# Substitutions in a minibinder against a bacterial Tram-like protein

The target was a bacterial Tram-like protein.

Target sequence: MNQELSDILIKHGLVLKNTKFLDIHAFSKKKKLICIYGENTNKQCCLILFSFTKSKILLKESLDFEDIFQNISQTLDLNFQNYFIFHQALICSKAKEYLATKGIKNHAFM

Starting binder sequence: DYKNMSKEELEIALKKLEKKLKRVQRERKRAKSKIRKKALTEKELMVKFIIQLVKYYLDDFNQ

Backbone model:
Amino acid sequence: MNQELSDILIKHGLVLKNTKFLDIHAFSKKKKLICIYGENTNKQCCLILFSFTKSKILLKESLDFEDIFQNISQTLDLNFQNYFIFHQALICSKAKEYLATKGIKNHAFM
Amino acid sequence: DYKNMSKEELEIALKKLEKKLKRVQRERKRAKSKIRKKALTEKELMVKFIIQLVKYYLDDFNQ
């Protein structure tokens, strides 16, 4: 696994094994979104989006993230136990609250 | 380790990574087998991730 990826995840309390970068082109055209999945230490499947967008994350972006996660889960026929958004931009409170209601954790990283 | 690099080191690294990305993309387009295309797609995504991190570290110097 890439050392920089591992360091970011560990800083936020997440240790993954068997990680893979997922091609999400079918689910999003955004160039600054990168998707990773793996297993945590409790053998739970984790699905992670990294957003490198600099503009503030608003409610619409949170709806898009949820839609991407749902479509990935359905296409892979997998039930992920943990969903994460790692983001460089600020996130508005409505977007953060929406993610929380959907069980999606958000982390400002870097 | 990119986070401890100087601005000049990061600029050199970014240039090398961008060349690597272009090479990986050309190899992916030329690849004939499904297995090789999938492996090159994952490599492309990993290189893109690292490029985004290096750009973020460079932004700290360009305040």

All structures and effects on binding described here were computational predictions, and none was measured.

## Trial 1: Glu42→Asp and Met46→Lys

The affinity of the Glu42→Asp, Met46→Lys variant was estimated to be far below that of the starting design. In the binder's second helix, Glu42 had rested against target Lys20 and Phe21 and hydrogen-bonded to the Phe21 backbone, while Met46 also touched Phe21. The variant could not be placed reliably on the target. Either the shorter acid or the new charge beside an aromatic ring could have been responsible.

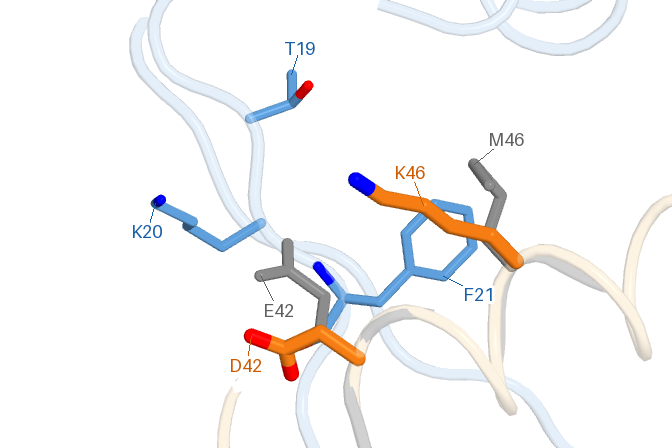
Glu42→Asp and Met46→Lys laid onto the earlier pose, with old side chains gray, new ones orange, and target Thr19, Lys20 and Phe21 blue. In every panel, a dashed line is a polar contact in that particular model; the description keeps to bonds found in a majority of the models.

## Trial 2: Asp1→Ser

The Asp1→Ser variant's predicted grip on the target was tighter than the starting design's. At the binder's N-terminus, Asp1 had held a negative charge close to target Glu4, whereas the neutral serine only grazed that residue. Relief of repulsion probably explained the gain, and Ser1 was carried forward.

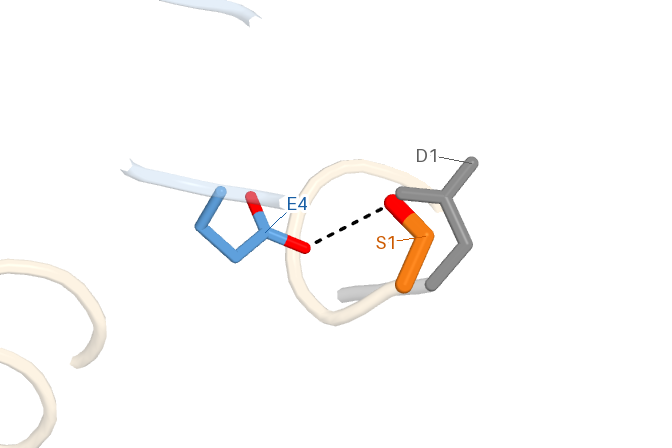
Asp1→Ser beside target Glu4.

## Trial 3: Ser1→Asn and Leu53→Phe

Ser1→Asn with Leu53→Phe was computationally classed as strongly affinity-reducing relative to the best design so far. Binder Ser1 had made little contact, but Leu53 had nestled against target Glu4, Ile8 and Phe52. No dependable binding mode emerged for the variant. Crowding by the larger ring was plausible, although this trial did not separate the substitutions.

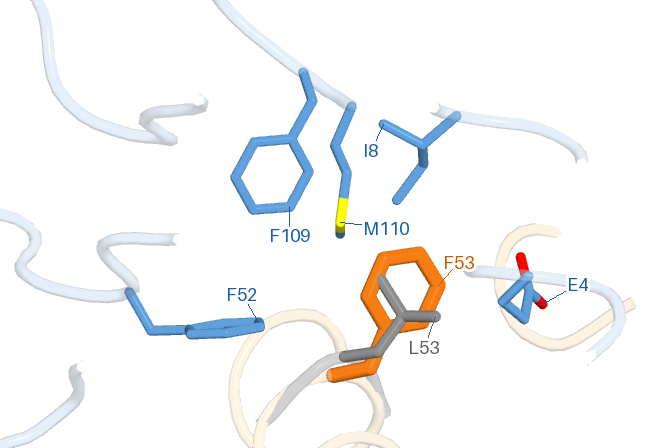
Leu53→Phe with target Glu4, Ile8, Phe52, Phe109 and Met110.

## Trial 4: Glu42→Asp

Under Glu42→Asp alone, the interface was predicted to become weaker. The aspartate only brushed target Phe21, losing the backbone hydrogen bond and the contact with target Lys20. A new contact between binder Leu53 and target Met110 did not compensate. Aspartate has the same charge but one less methylene, so reach appeared to matter here.

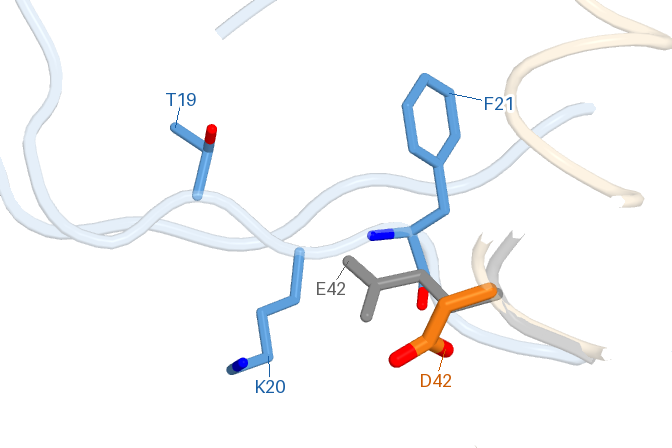
Glu42→Asp near target Thr19, Lys20 and Phe21.

## Trial 5: Ser1→Asp and Tyr56→Val

Bearing Ser1→Asp and Tyr56→Val, the binder was expected to bind much less strongly. Its Tyr56 had lain against target Gln88 and Phe109, and the variant's position on the target was now uncertain. Asp1 restored an acid near target Glu4, but the starting design had formed an interface despite it. The further damage therefore pointed to valine, probably too short to replace the ring.

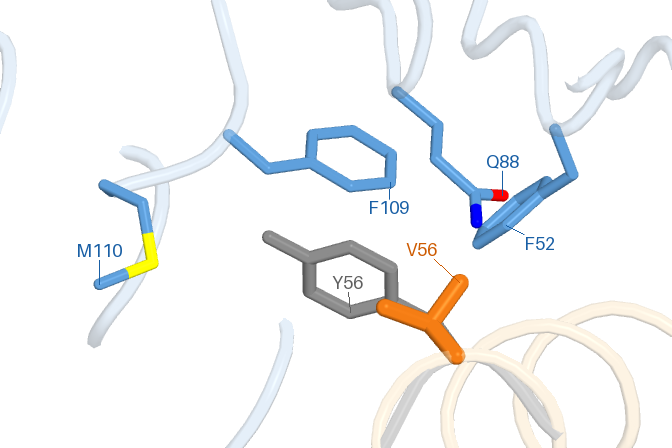
Tyr56→Val laid onto the earlier pose, with target Phe52, Gln88, Phe109 and Met110.

## Trial 6: Lys3→Glu and Leu45→Lys

With Lys3→Glu and Leu45→Lys, estimated affinity fell far below that of the best design so far. Binder Lys3 had lightly touched target Glu4, and Leu45 had covered target Phe21, Leu22 and Asp23. The variant yielded no trustworthy arrangement of the two chains. Repulsion from target Glu4, loss of hydrophobic packing, or both may have contributed.

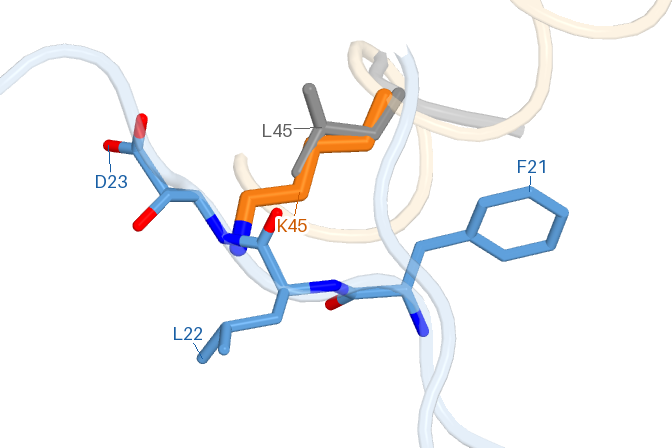
Leu45→Lys laid onto the earlier pose, with target Phe21, Leu22 and Asp23.

## Trial 7: Thr41→Ile and Leu45→Ala

The Thr41→Ile, Leu45→Ala variant's modelled grip was looser than before. Binder Ile41 met target Asp23 as threonine had, but Ala45 reached only target Phe21, giving up Leu22 and Asp23. Binder Glu42 also lost its hydrogen bond to the target backbone. These contacts suggested that alanine left the site underfilled, though neither substitution was tested alone.

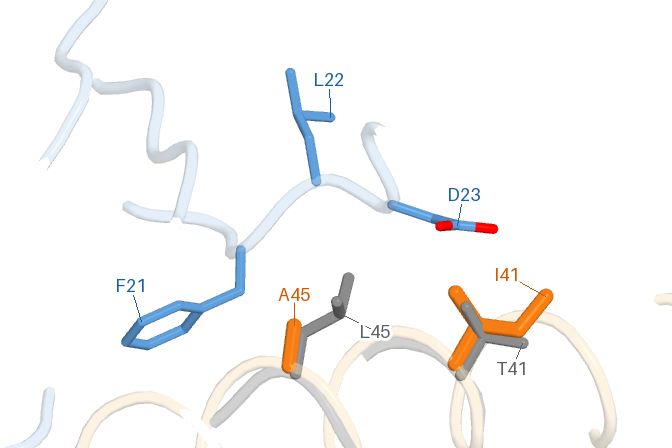
Thr41→Ile and Leu45→Ala beside target Phe21, Leu22 and Asp23.

## Trial 8: Phe61→Lys

The prediction for Phe61→Lys classed it as affinity-enhancing. Neither residue, near the end of the binder's second helix, made lasting contact with the target, so the contacts did not explain the result. Lys61 joined Ser1 in the best design so far.

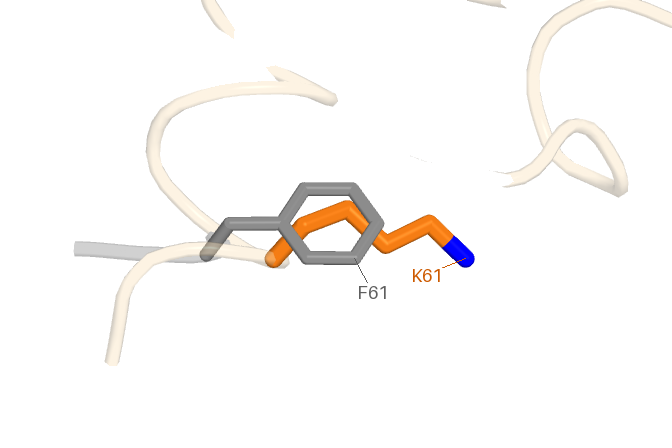
Phe61→Lys, with no target residue close enough to be drawn.

## Trial 9: Glu42→Trp

Under Glu42→Trp, the computed interface became much weaker. Glutamate had engaged target Lys20 and Phe21, whereas the tryptophan variant had no well-defined placement. A bulky indole cannot accept a hydrogen bond as a carboxylate does, which probably made it a poor partner for the backbone of this target loop.

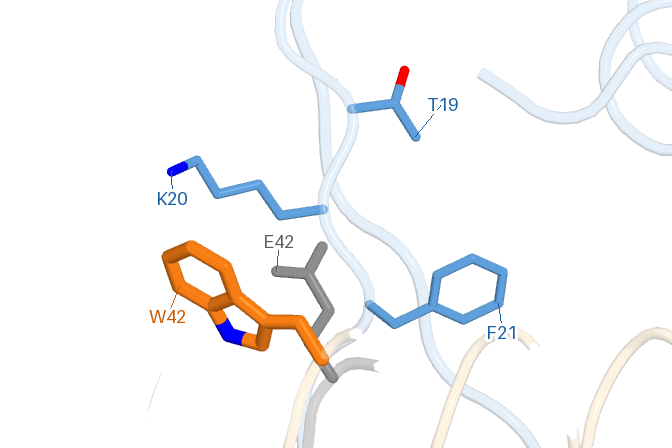
Glu42→Trp near target Thr19, Lys20 and Phe21.

## Trial 10: Phe49→Met

Carrying Phe49→Met, the binder was predicted to bind far less strongly. Its Phe49 had occupied a hydrophobic patch formed by target Leu5, Phe21, Ile34, Phe50 and Phe52. Methionine kept Phe21 and Ile34 and picked up target Asn2, and the binder shifted.

Binder Glu42 traded its packing and backbone hydrogen bond for a salt bridge with target Lys20. Hydrogen bonds also appeared between binder Lys3 and target Glu4, and between binder Gln52 and target His25. These polar gains apparently could not replace a broad ring among nonpolar side chains.

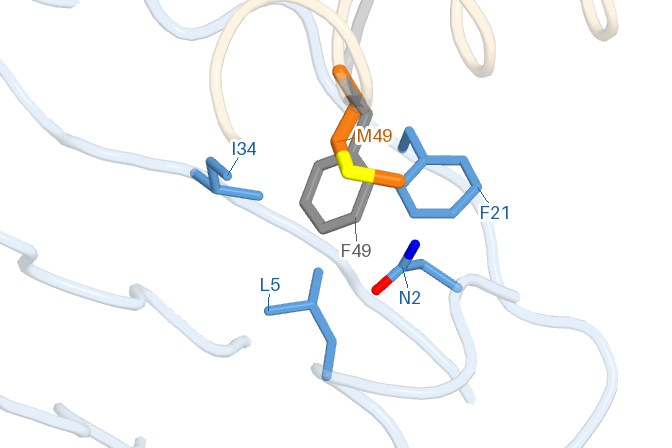
Phe49→Met, with the old binder laid onto the new pose, beside target Asn2, Leu5, Phe21 and Ile34.

## Trial 11: Tyr2→His

The Tyr2→His variant's affinity was estimated to be much lower than that of the best design so far. In the binder's N-terminal loop, Tyr2 had leaned on target Glu4 and shared a backbone hydrogen bond with it. With histidine, the complex could not be modelled with confidence. The smaller, more polar ring may have held the loop in place less well.

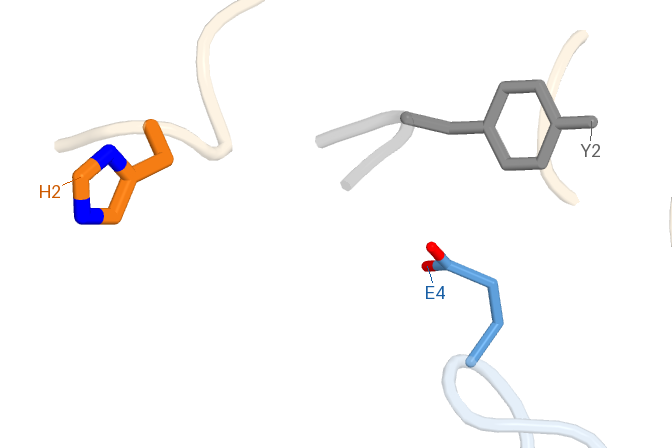
Tyr2→His laid onto the earlier pose, beside target Glu4.

## Trial 12: Leu53→Phe

With Leu53→Phe alone, the predicted grip was far looser. Leucine had fitted against target Glu4, Ile8 and Phe52, but phenylalanine found no consistent partner. The binder moved, separating its Tyr2 from target Glu4 and its Tyr56 from target Gln88. The ring seemed too large for this site, which could also account for trial 3.

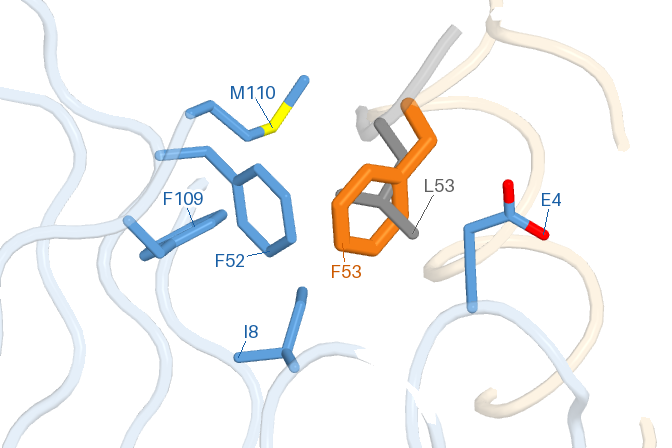
Leu53→Phe with target Glu4, Ile8, Phe52, Phe109 and Met110.

## Trial 13: Leu45→Phe

Leu45→Phe was predicted to be strongly affinity-reducing. The new ring still touched target Phe21 and Asp23 but lost Leu22, a small change in contacts for so large an effect. Together with the lysine and alanine variants, this suggested a preference for leucine's size and branched shape as well as its hydrophobicity.

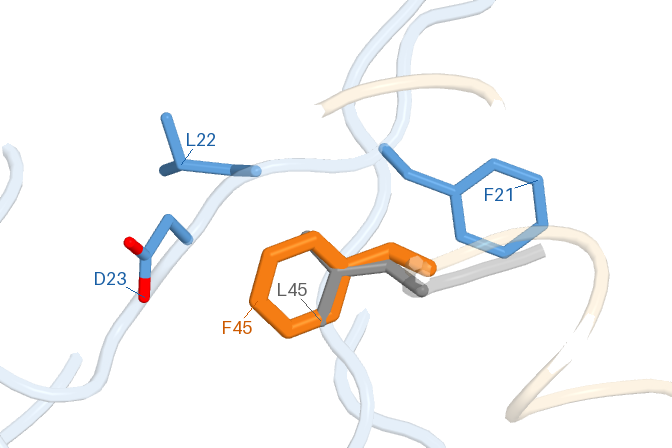
Leu45→Phe beside target Phe21, Leu22 and Asp23.

## Trial 14: Lys38→Ala and Gln52→Met

Under Lys38→Ala and Gln52→Met, the interface was expected to become stronger. Binder position 38 had no persistent target contact before or after. Binder Gln52 had touched only target Phe52, while Met52 also reached target Lys32 and Ile34. A flexible, nonpolar side chain plausibly suited this edge of the hydrophobic patch, although its effect was not isolated from that of Ala38. Both substitutions were carried forward.

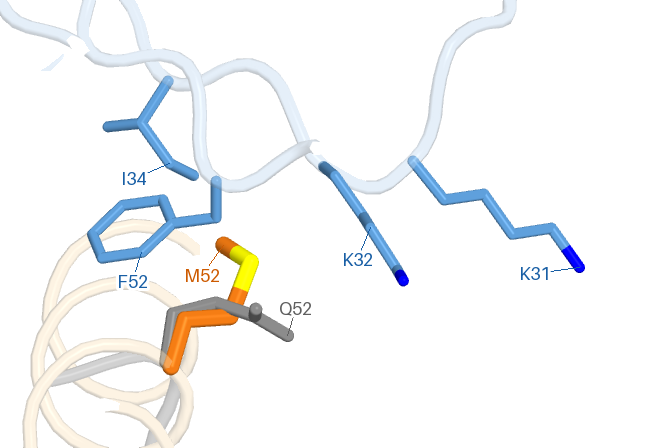
Gln52→Met with target Lys31, Lys32, Ile34 and Phe52.

## Trial 15: Glu42→Leu

Bearing Glu42→Leu, the binder was modelled as binding much less strongly than the best design so far. Leucine stayed against target Phe21 but lost Lys20 and the backbone hydrogen bond. Elsewhere, binder Leu45, Ile50 and Met52 parted from target Leu22, Glu4 and Ile34, respectively. Glutamate's hydrogen bond may thus have helped to seat the whole helix.

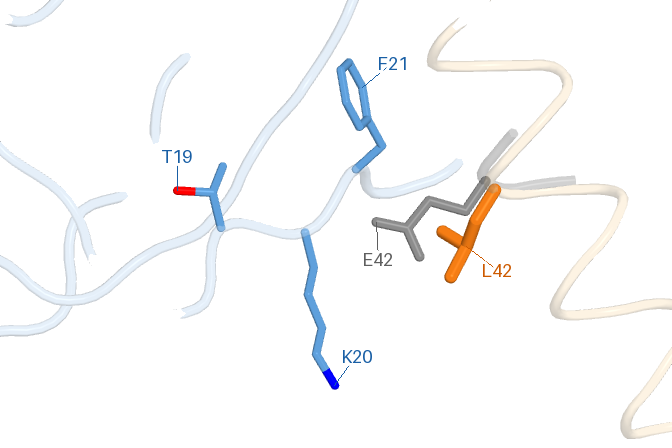
Glu42→Leu near target Thr19, Lys20 and Phe21.

## Trial 16: Ile50→Gly and Asp59→Asn

The Ile50→Gly, Asp59→Asn variant's estimated affinity was lower than that of the best design so far. Binder Ile50 had rested on target Glu4, and binder Asp59 had formed a salt bridge with target Lys54. Neither replacement maintained contact with the target. Lost packing, lost charge pairing or glycine's tendency to destabilize helices could each have played a part.

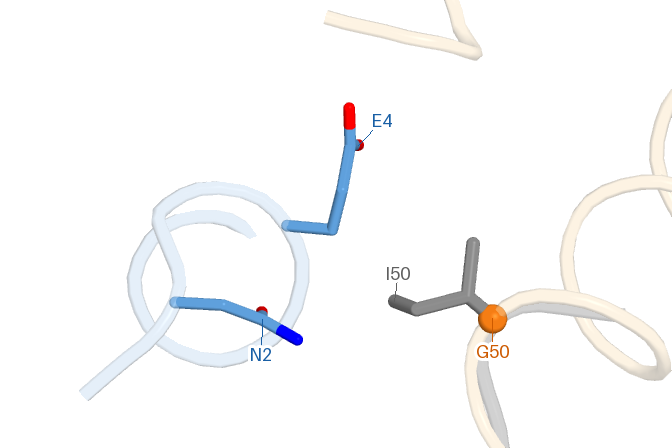
Ile50→Gly near target Asn2 and Glu4.

## The final design

The best design overall came from trial 14 and carried Asp1→Ser, Lys38→Ala, Gln52→Met and Phe61→Lys. It was predicted to bind far better than the starting design, with a confidently modelled interface.

Final binder sequence: SYKNMSKEELEIALKKLEKKLKRVQRERKRAKSKIRKAALTEKELMVKFIIMLVKYYLDDKNQ

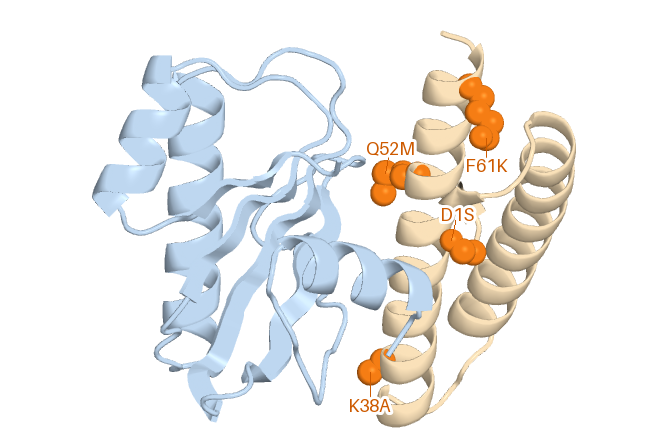
The final complex, with the target pale blue, the binder pale orange and the side chains that differ from the start as orange spheres.

## What this target wants from a binder

The predictions favored a helix with a closely fitted hydrophobic face. At its center, aromatic Phe49 met target Leu5, Phe21, Ile34, Phe50 and Phe52. Leucines flanked it, with Leu45 on target Phe21 to Asp23 and Leu53 on target Glu4, Ile8 and Phe52. Binder Met52, favored together with Ala38, extended this face toward target Lys32 and Ile34.

Around that core, the favored binder had a long acid, Glu42, to reach the backbone of target Phe21. It also kept Tyr2 against target Glu4 and Tyr56 against target Gln88, Phe109 and Met110. Binder Met46 and Ile50 added packing and Asp59 paired with target Lys54, though none was tested alone. Neutral serine was preferred to aspartate at binder position 1, and lysine to phenylalanine at position 61.

The predictions argued against an N-terminal acid near target Glu4, shorter or hydrophobic replacements for binder Glu42, phenylalanine in place of Leu45 or Leu53, and smaller side chains in place of Tyr2, Phe49 or Tyr56. Paired substitutions also suggested avoiding lysine at binder positions 45 and 46, and alanine at 45.